# Minibinder mutants against a PssE/Cps14G glycosyltransferase

The target was a PssE/Cps14G family polysaccharide biosynthesis glycosyltransferase from Erysipelotrichaceae.

Target sequence: MIFVTLGTQDKTFKRLLIKIDELIDKGIIQGEVIVQAGKTSYQSNHMMLFTFCSQEQLNQYVEECDYMITHAGVGSIINGINHQKKVIAVARRAKYGEHENDHQVEITTKFAGFGYILGCIEVDELEEKISELKDFQTKPYESNNENFCNLIGKLIEGN

Starting minibinder: MSRRRRAIRRLFARKGRAPENPDEREELLDLFEGEDDDEFEDALVGYFGLPRPEAQRIVRRLRQ

Predicted complex (target, then binder):
């Protein structure tokens, strides 16, 4: 199963969904494709689309997926990384009316540059990034998550 | 420094999820700062694991 999320933004991102449909038709994307479309209105014979879901159900889709295709929002990217999933992020663009600015270009470039994700600035790059998935190595955030768990333990003990 | 940037630095300290690399930490702060309110809420939930009602309260407070 492939999980696609466009996030919760008010602006439409049909350009990505059109490209994904094309890649399904070409046999480049195979298997079940599930889309959290948010505010984007789109109909497809290939994909199962829904608007929003609970955070629990969202996390379930991420956990079950083989890989993710996301808009380049920090929350969506991080959710995939935290579940140790391969993420292809696609930047929403101001020139297509998809965002107020090109901030997602910066997000895409930085996360891809640090090696956490594969990134697309234009949707025509998506086919190539899908072909790169087999060789992509997931990289966890090096964080002090252990310290967070230890802090919780100390609070429970009453110290 | 913006109110959002200060709030994120405080969360790094309390939740212990700051990237070990200082350059990545500064870049992440810039990325959080540039998100719109809906994406910032999602980032708070996704990165820090905050309950969504708490993330919503933070976003609302920083909007004032």
């Amino acid at each position: 199963m492939i999980f696609v999320t466009l996030g919760t933004q008010d602006k439409t991102f049909k350009r990505l969904l059109i490209k994904i449909d094309e890649l399904i038709d070409k046999g480049i994307i195979q298997g079940e494709v599930i889309v959290q479309a948010g505010k984007t209105s789109y109909q497809s014979n290939h994909m199962m689309l829904f608007t929003f879901c609970s955070q629990e159900q969202l996390n379930q889709y991420v956990e079950e997926c083989d890989y993710m295709i996301t808009h380049a929002g920090v929350g969506s990217i991080i959710n995939g990384i935290n579940h140790q999933k391969k993420v292809i992020a696609v930047a929403r663009r101001a020139k297509y009316g998809e965002h107020e600015n090109d901030h997602q270009v910066e997000i895409t470039t930085k996360f891809a540059g640090f090696g956490y994700i594969l990134g697309c600035i234009e949707v025509d790059e998506l086919e190539e990034k899908i072909s790169e998935l087999k060789d992509f190595q997931t990289k966890p955030y090096e964080s002090n998550n252990e310290n967070f768990c230890n802090l919780i333990g100390k609070l429970i003990e009453g110290n | 420094m913006s109110r959002r940037r200060r709030a994120i630095r405080r969360l790094f300290a309390r939740k212990g999820r700051a990237p070990e690399n200082p350059d990545e930490r500064e870049e992440l702060l810039d990325l959080f700062e540039g998100e719109d309110d809906d994406e910032f809420e999602d980032a708070l939930v996704g990165y820090f694991g905050l309950p969504r009602p708490e993330a919503q309260r933070i976003v609302r407070r920083l909007r004032q």

Every structure and binding effect described here was predicted by computation, not measured.

## 1. E27→D

The binder mutation E27→D left predicted binding essentially unchanged. In helix 2, E27 had formed a salt bridge with target K110 and rested against F114, close to the like charge of E106. The shorter aspartate kept the bridge but withdrew from both F114 and E106, effects that may have offset each other. Despite new hydrogen bonds from binder A18 and E39, the starting sequence remained the working design.

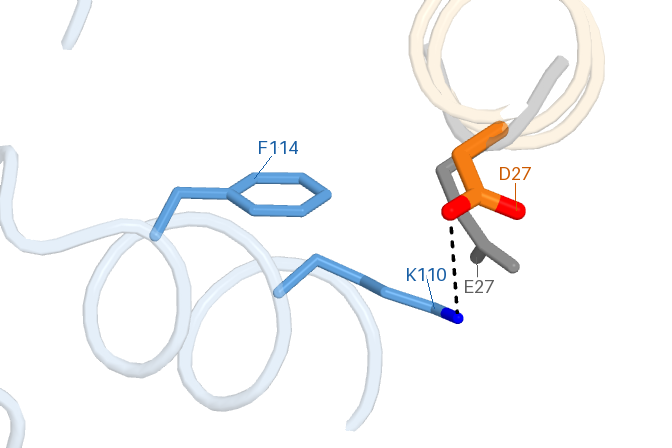
E27→D beside target K110 and F114, with the old side chain gray, the new one orange and target residues blue. Dashes in these pictures mark polar contacts in a single prediction; the text follows the consensus of the predictions, so the two can differ.

## 2. R17→Q, P19→L, E35→K

Together, R17→Q, P19→L and E35→K gave a predicted loss. Of these loop residues, only E35 had been closely engaged, lying against target V74 and hydrogen bonding to its backbone. Lysine cannot accept such a bond, a possible cause, but the mutant could not be placed reliably on the target.

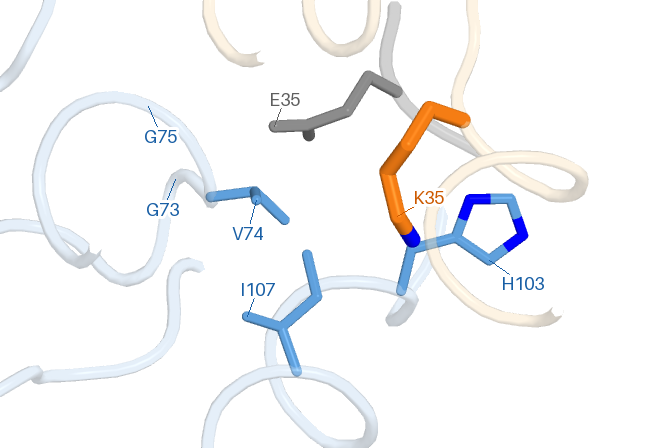
E35→K near target G73, V74 and G75.

## 3. P19→A

P19→A alone produced a predicted loss. This loop proline had only grazed target E142, yet without it the binding position became uncertain. The contacts did not explain this; the ring may have helped shape the loop.

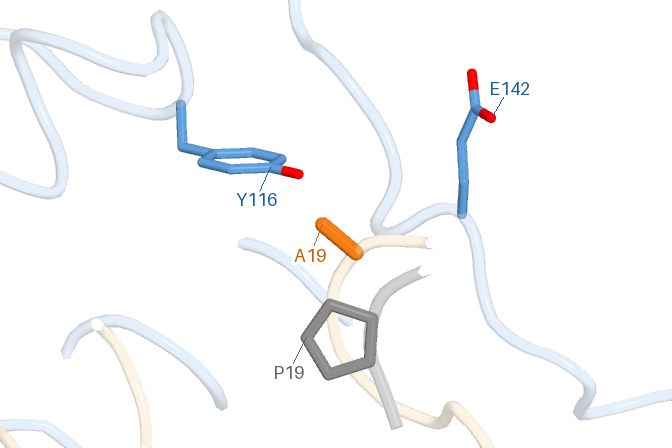
P19→A overlaid on the earlier pose, near target Y116 and E142.

## 4. R14→E, G16→R, E35→R

A predicted loss followed R14→E, G16→R and E35→R, with no dependable model of the complex. R14 in helix 1 had lacked a stable target contact, and loop residue G16 had only brushed target N144 and N145. Losing the E35 bond to target V74 was again a suspect, as was losing glycine's flexibility.

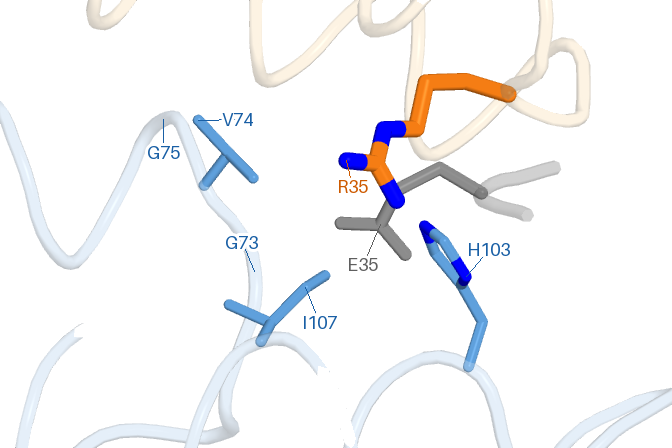
E35→R with target V74, H103 and I107.

## 5. D30→S, L31→Q, E39→P

The mutant carrying D30→S, L31→Q and E39→P showed a predicted loss. D30 and E39 had been peripheral, whereas L31 in helix 2 had nestled among target E106, I107, K110 and F111. A polar amide probably suited that largely hydrophobic site poorly, and proline may have disturbed helix 3. No reliable pose emerged to distinguish these ideas.

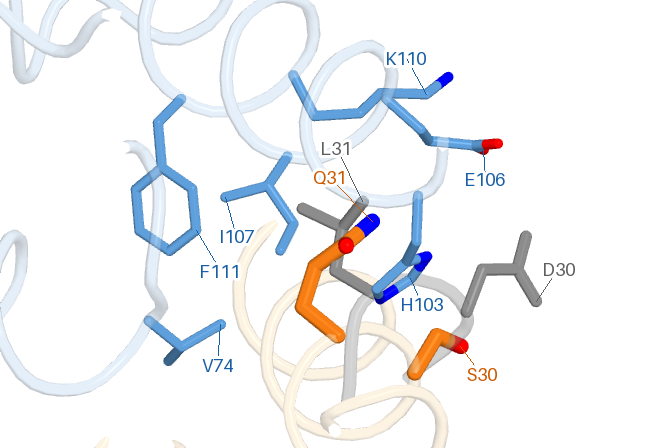
L31→Q and D30→S near target H103, I107, K110 and F111.

## 6. E24→Q

E24→Q brought a predicted gain, and this mutant became the working design. In helix 2, E24 had touched target F114, hydrogen bonded to Y116 and formed a salt bridge with K139. The neutral glutamine only skimmed target Y116 and E142, so local contacts did not explain the improvement. Elsewhere, binder E39 gained hydrogen bonds to target H99 and Q104, suggesting that releasing one edge let another settle.

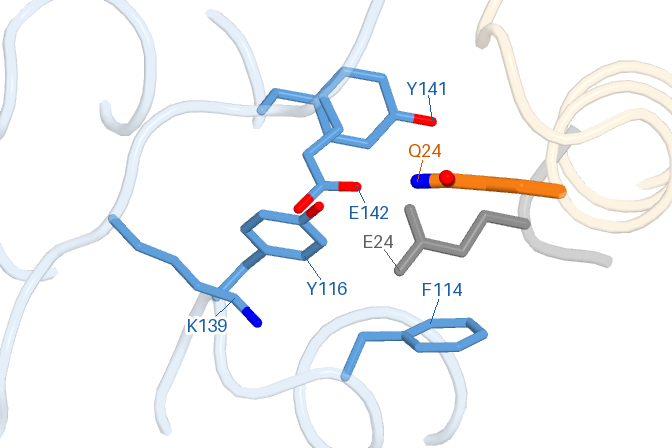
E24→Q among target F114, Y116, K139 and E142.

## 7. A18→V, P19→Q, L31→D

Combining A18→V, P19→Q and L31→D caused a large predicted loss and left the pose unresolved. In the working design, A18 shared a backbone hydrogen bond with target N144, and P19 leaned on target Y141. Both may have suffered, and a charge in place of L31, beside target I107 and F111, would be costly to bury.

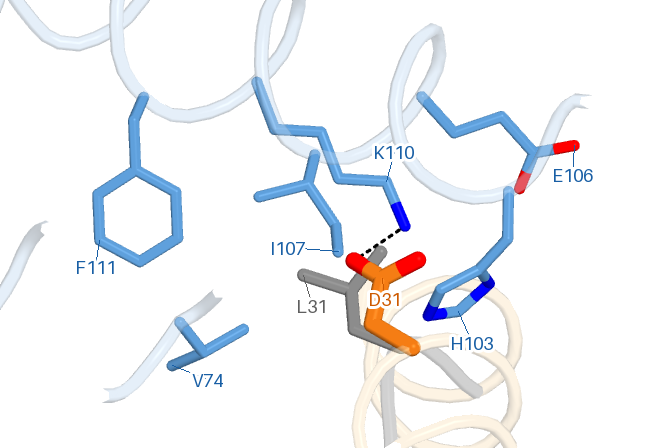
L31→D facing target E106, I107, K110 and F111.

## 8. R17→P

For R17→P, the result was a predicted loss. The loop arginine had lightly touched target N82 and S143, and proline kept only the touch on S143. The binder shifted, bringing its D38 against target Q9. With so little direct contact at stake, a constraint on the loop backbone seemed a plausible cause.

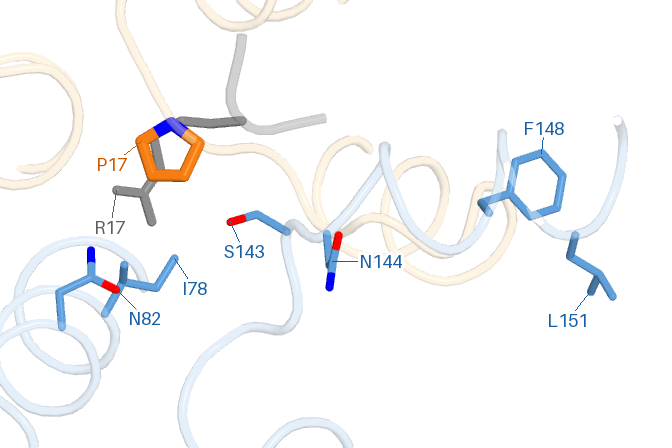
R17→P near target N82, S143 and N144.

## 9. A18→P

A18→P led to a predicted loss. The backbone hydrogen bond from this loop position to target N144 gave way to a faint contact. Proline lacks an amide hydrogen and restricts backbone angles, either of which could have broken the pairing.

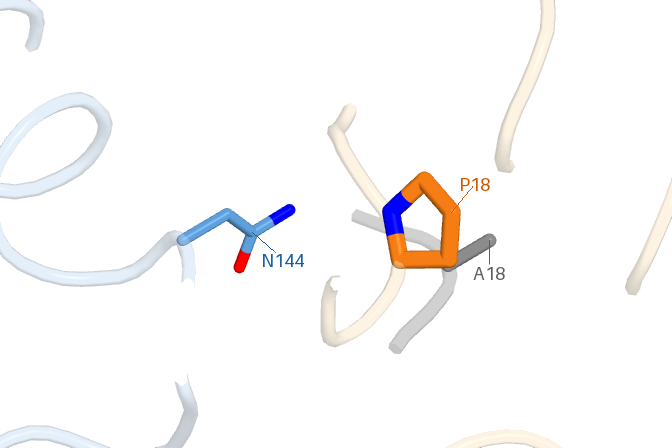
A18→P beside target N144.

## 10. E27→D, E39→F, D42→Y

E27→D, E39→F and D42→Y jointly yielded a predicted loss. In helix 3, E39 had hydrogen bonded to target Q9, H99 and Q104, and D42 to target T8. The mutant docked differently: F39 lay on target V74, G75 and F148, Y42 reached target S143 and F148, and D27 met target I156. Since E27→D had earlier been neutral, the aromatic residues probably drove the move.

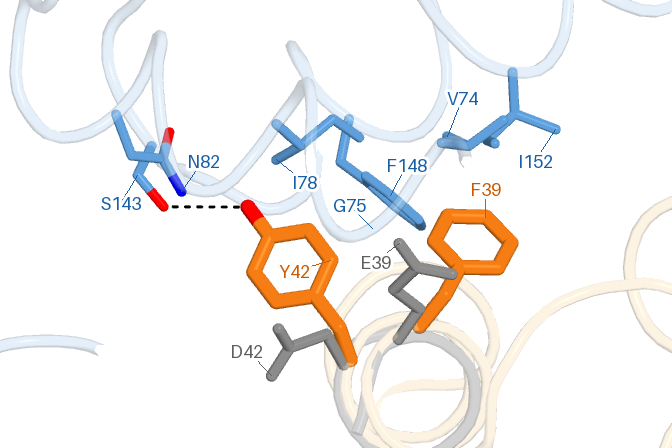
E39→F and D42→Y near target V74, S143 and F148, with the old binder overlaid on the new pose.

## 11. R17→V

A loss was predicted for R17→V. Arginine's glancing contacts with target N82 and S143 were exchanged for an equally weak one with Y141, while binder D36 and D38 settled against target Q9. These contacts explained little, though branched valine, like proline, may have restricted the loop.

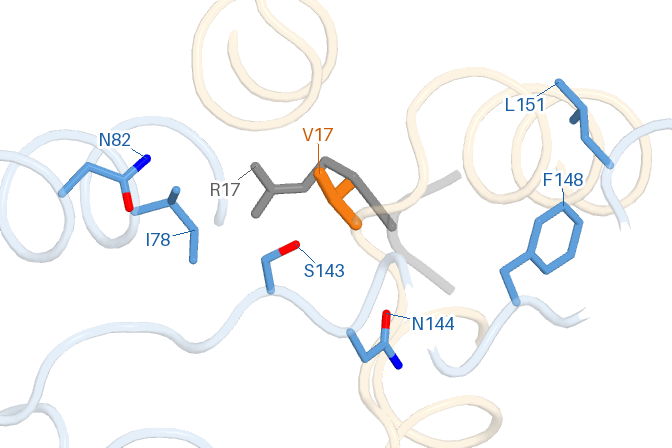
R17→V with target I78, N82 and S143.

## 12. E35→Y

On its own, E35→Y caused a large predicted loss. The loop glutamate had fitted against target V74 and I107 while hydrogen bonding to the V74 backbone. With tyrosine, no trustworthy pose was found. As with lysine and arginine, a larger side chain without the carboxylate probably could not reproduce that fit.

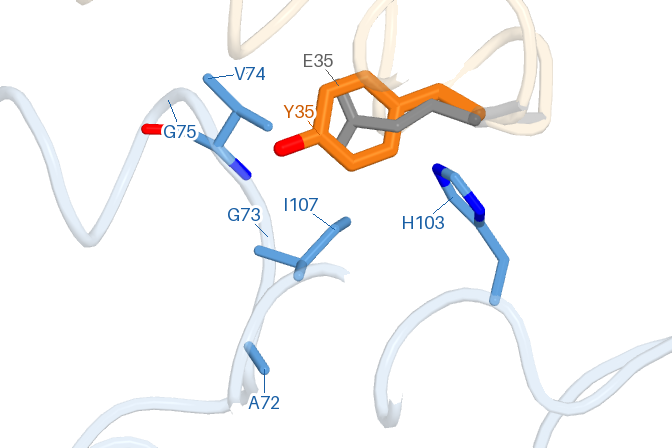
E35→Y overlaid on the earlier pose, beside target V74, H103 and I107.

## 13. R17→H, E20→N, L28→K

The predicted loss from R17→H, E20→N and L28→K was large, and the binder's placement was uncertain. E20 had rested on target N144, while R17 and L28 had made only marginal contacts. A lysine at 28, near target Y141, may have disturbed hydrophobic packing around helix 2, but its effect could not be separated from the loop mutations.

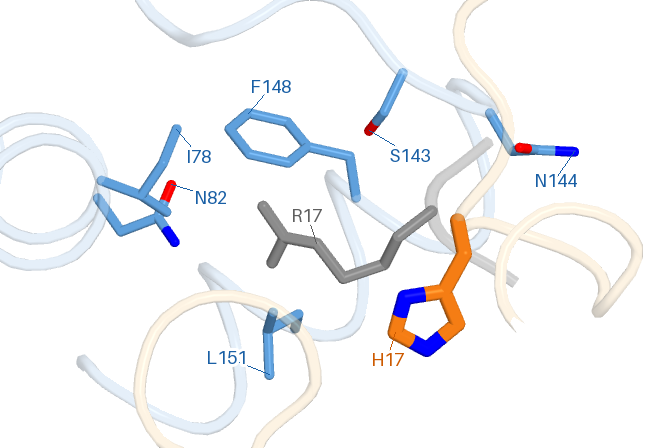
R17→H overlaid on the earlier pose, near target N82 and S143.

## 14. P19→F

P19→F came out as a predicted loss. Proline had sat against target Y141, and the phenylalanine mutant had no well-defined pose. Both a small and a bulky replacement had now fared poorly, suggesting that proline's backbone geometry mattered more than its size.

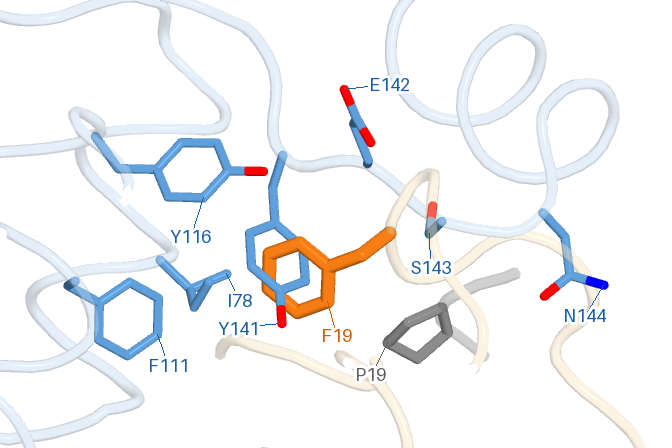
P19→F overlaid on the earlier pose, near target Y116, Y141 and E142.

## 15. A18→W, E20→L, V45→Y

With A18→W, E20→L and V45→Y came a large predicted loss. A18 and E20 had engaged target N144, and V45 in helix 3 had touched target Q55. Bulky or hydrophobic replacements may have suited these polar neighbours poorly, though no reliable complex was available to show it.

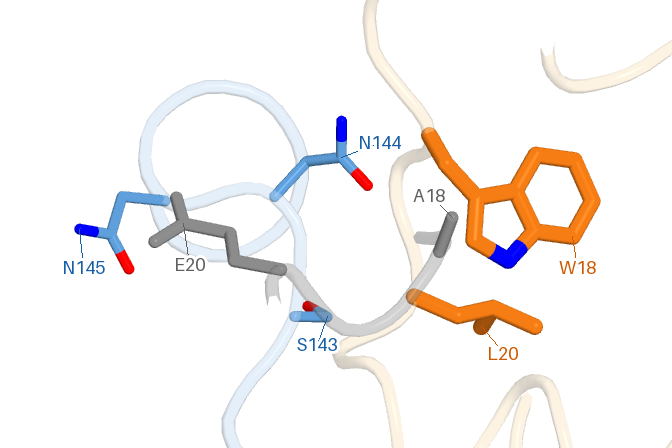
A18→W and E20→L overlaid on the earlier pose, along target S143, N144 and N145.

## 16. E27→D, D38→A, G46→Q

E27→D, D38→A and G46→Q delivered a large predicted gain, and all three joined Q24 in the working design. In helix 3, G46 had scarcely reached the target. Glutamine now packed against target G75, I78 and N79 and made a backbone hydrogen bond with N82, apparently filling unused space. A38 had no stable contact, but the mutation removed a negative charge near target D10, probably easing repulsion. D27 preserved the contacts with target K110 and F114.

The binder also shifted. Its Q24 gained a hydrogen bond to target Y116, and its E35 traded target I107 for H103. Binder D30 approached the like charge of target E106, E20 left target N144, and E39 lost its bond to target H99. The earlier neutrality of E27→D pointed toward the helix 3 mutations, but neither was tested alone.

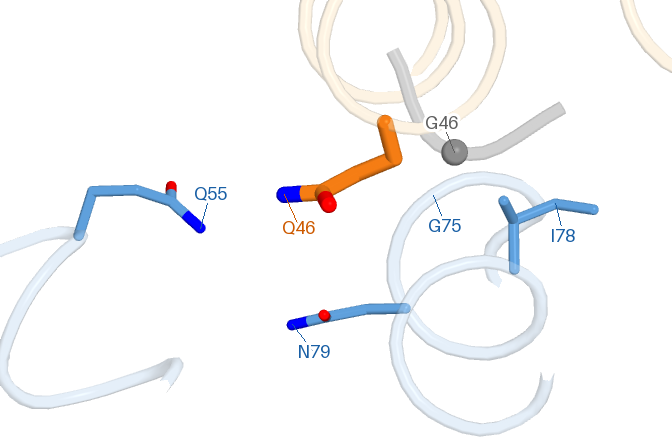
G46→Q with target Q55, G75, I78 and N79.

## 17. A18→P, F40→L, R63→A

Adding A18→P, F40→L and R63→A resulted in a predicted loss. None of these positions had held a stable target contact in the new working design, and afterward P18 merely grazed target E142. The interface offered no explanation; the loop or the packing of helices 3 and 4 may have changed.

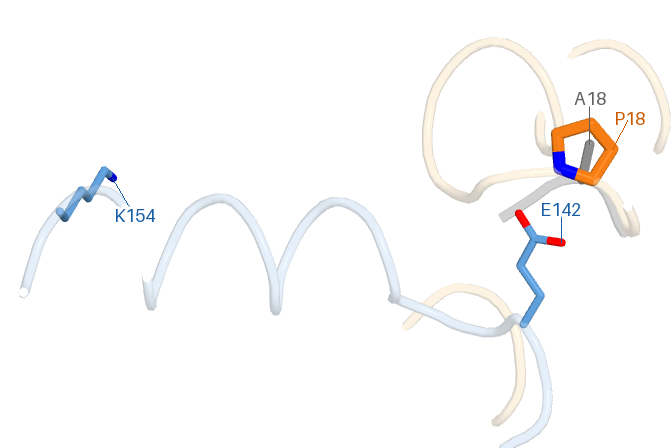
A18→P near target E142 and K154.

## 18. E20→Q, R25→K, L28→W

A large loss was predicted for E20→Q, R25→K and L28→W, despite added contacts. Positions 20 and 28 had been marginal, but Q20 now bonded to the backbone of target S143, and W28 pressed against target I78, F111, F114 and Y141. Position 25 stayed uninvolved. These contacts did not account for the loss, although accommodating tryptophan may have strained helix 2.

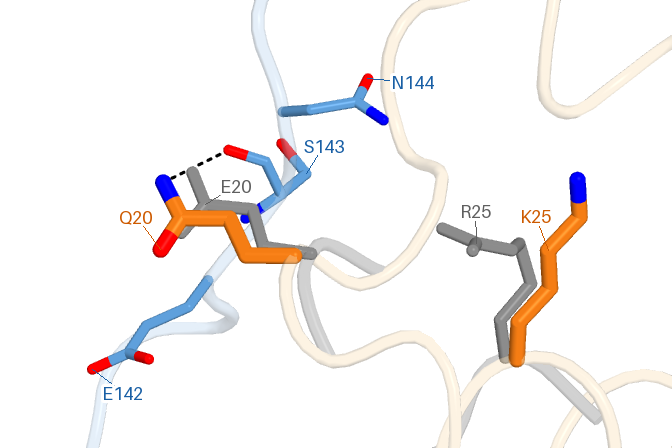
E20→Q and R25→K with target E142, S143 and N144, the old binder overlaid on the new pose.

## 19. R10→E, R17→P, A18→P

The combination of R10→E, R17→P and A18→P suffered a large predicted loss. Position 10 in helix 1 had no stable contact before or after. Position 17 lost its light touches on target N82 and Y141, and P18 just reached target E142. Each proline had been unfavorable alone, so an overly constrained loop was a reasonable inference.

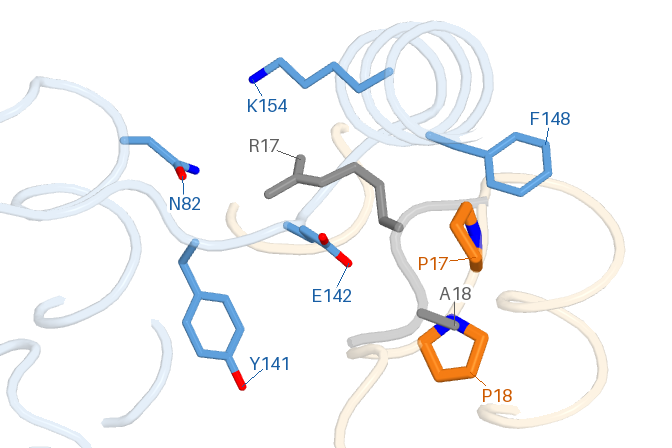
R17→P and A18→P near target N82, Y141 and E142.

## The resulting design and what the target favors

Mutant 16 was the best design, carrying E24→Q, E27→D, D38→A and G46→Q. It showed a large predicted gain over the start, with a confidently modelled interface.

Final sequence: MSRRRRAIRRLFARKGRAPENPDQREDLLDLFEGEDDAEFEDALVQYFGLPRPEAQRIVRRLRQ

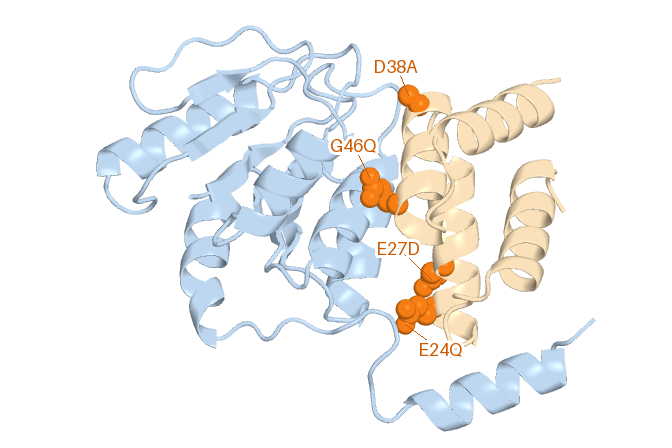
The whole final complex, with the target pale blue, the binder pale orange and side chains that differ from the start as orange spheres.

The predictions favored a hydrophobic center, with binder L31 against target I107 and F111, binder F32 and A43 on target V74, and binder Y47 on target I78 and Y141. Of these, only L31 was mutated, always alongside other positions. Next to them, the predictions favored glutamate at 35, hydrogen bonded to the backbone of target V74.

Around that center, the preferred design had a neutral amide at 24 near target Y116, either acid at 27 for target K110, and glutamine at 46 reaching target G75, I78 and N79, together with an uncharged residue at 38. Binder E39 and R52 met target Q9 and Q55, respectively.

The predictions disfavored replacing E35 or altering the binder's R17, A18 and P19 loop, however sparse its contacts. Combinations with polar residues at 31, lysine or tryptophan at 28, or aromatics at 39, 42 or 45 also gave predicted losses, even where they created new contacts.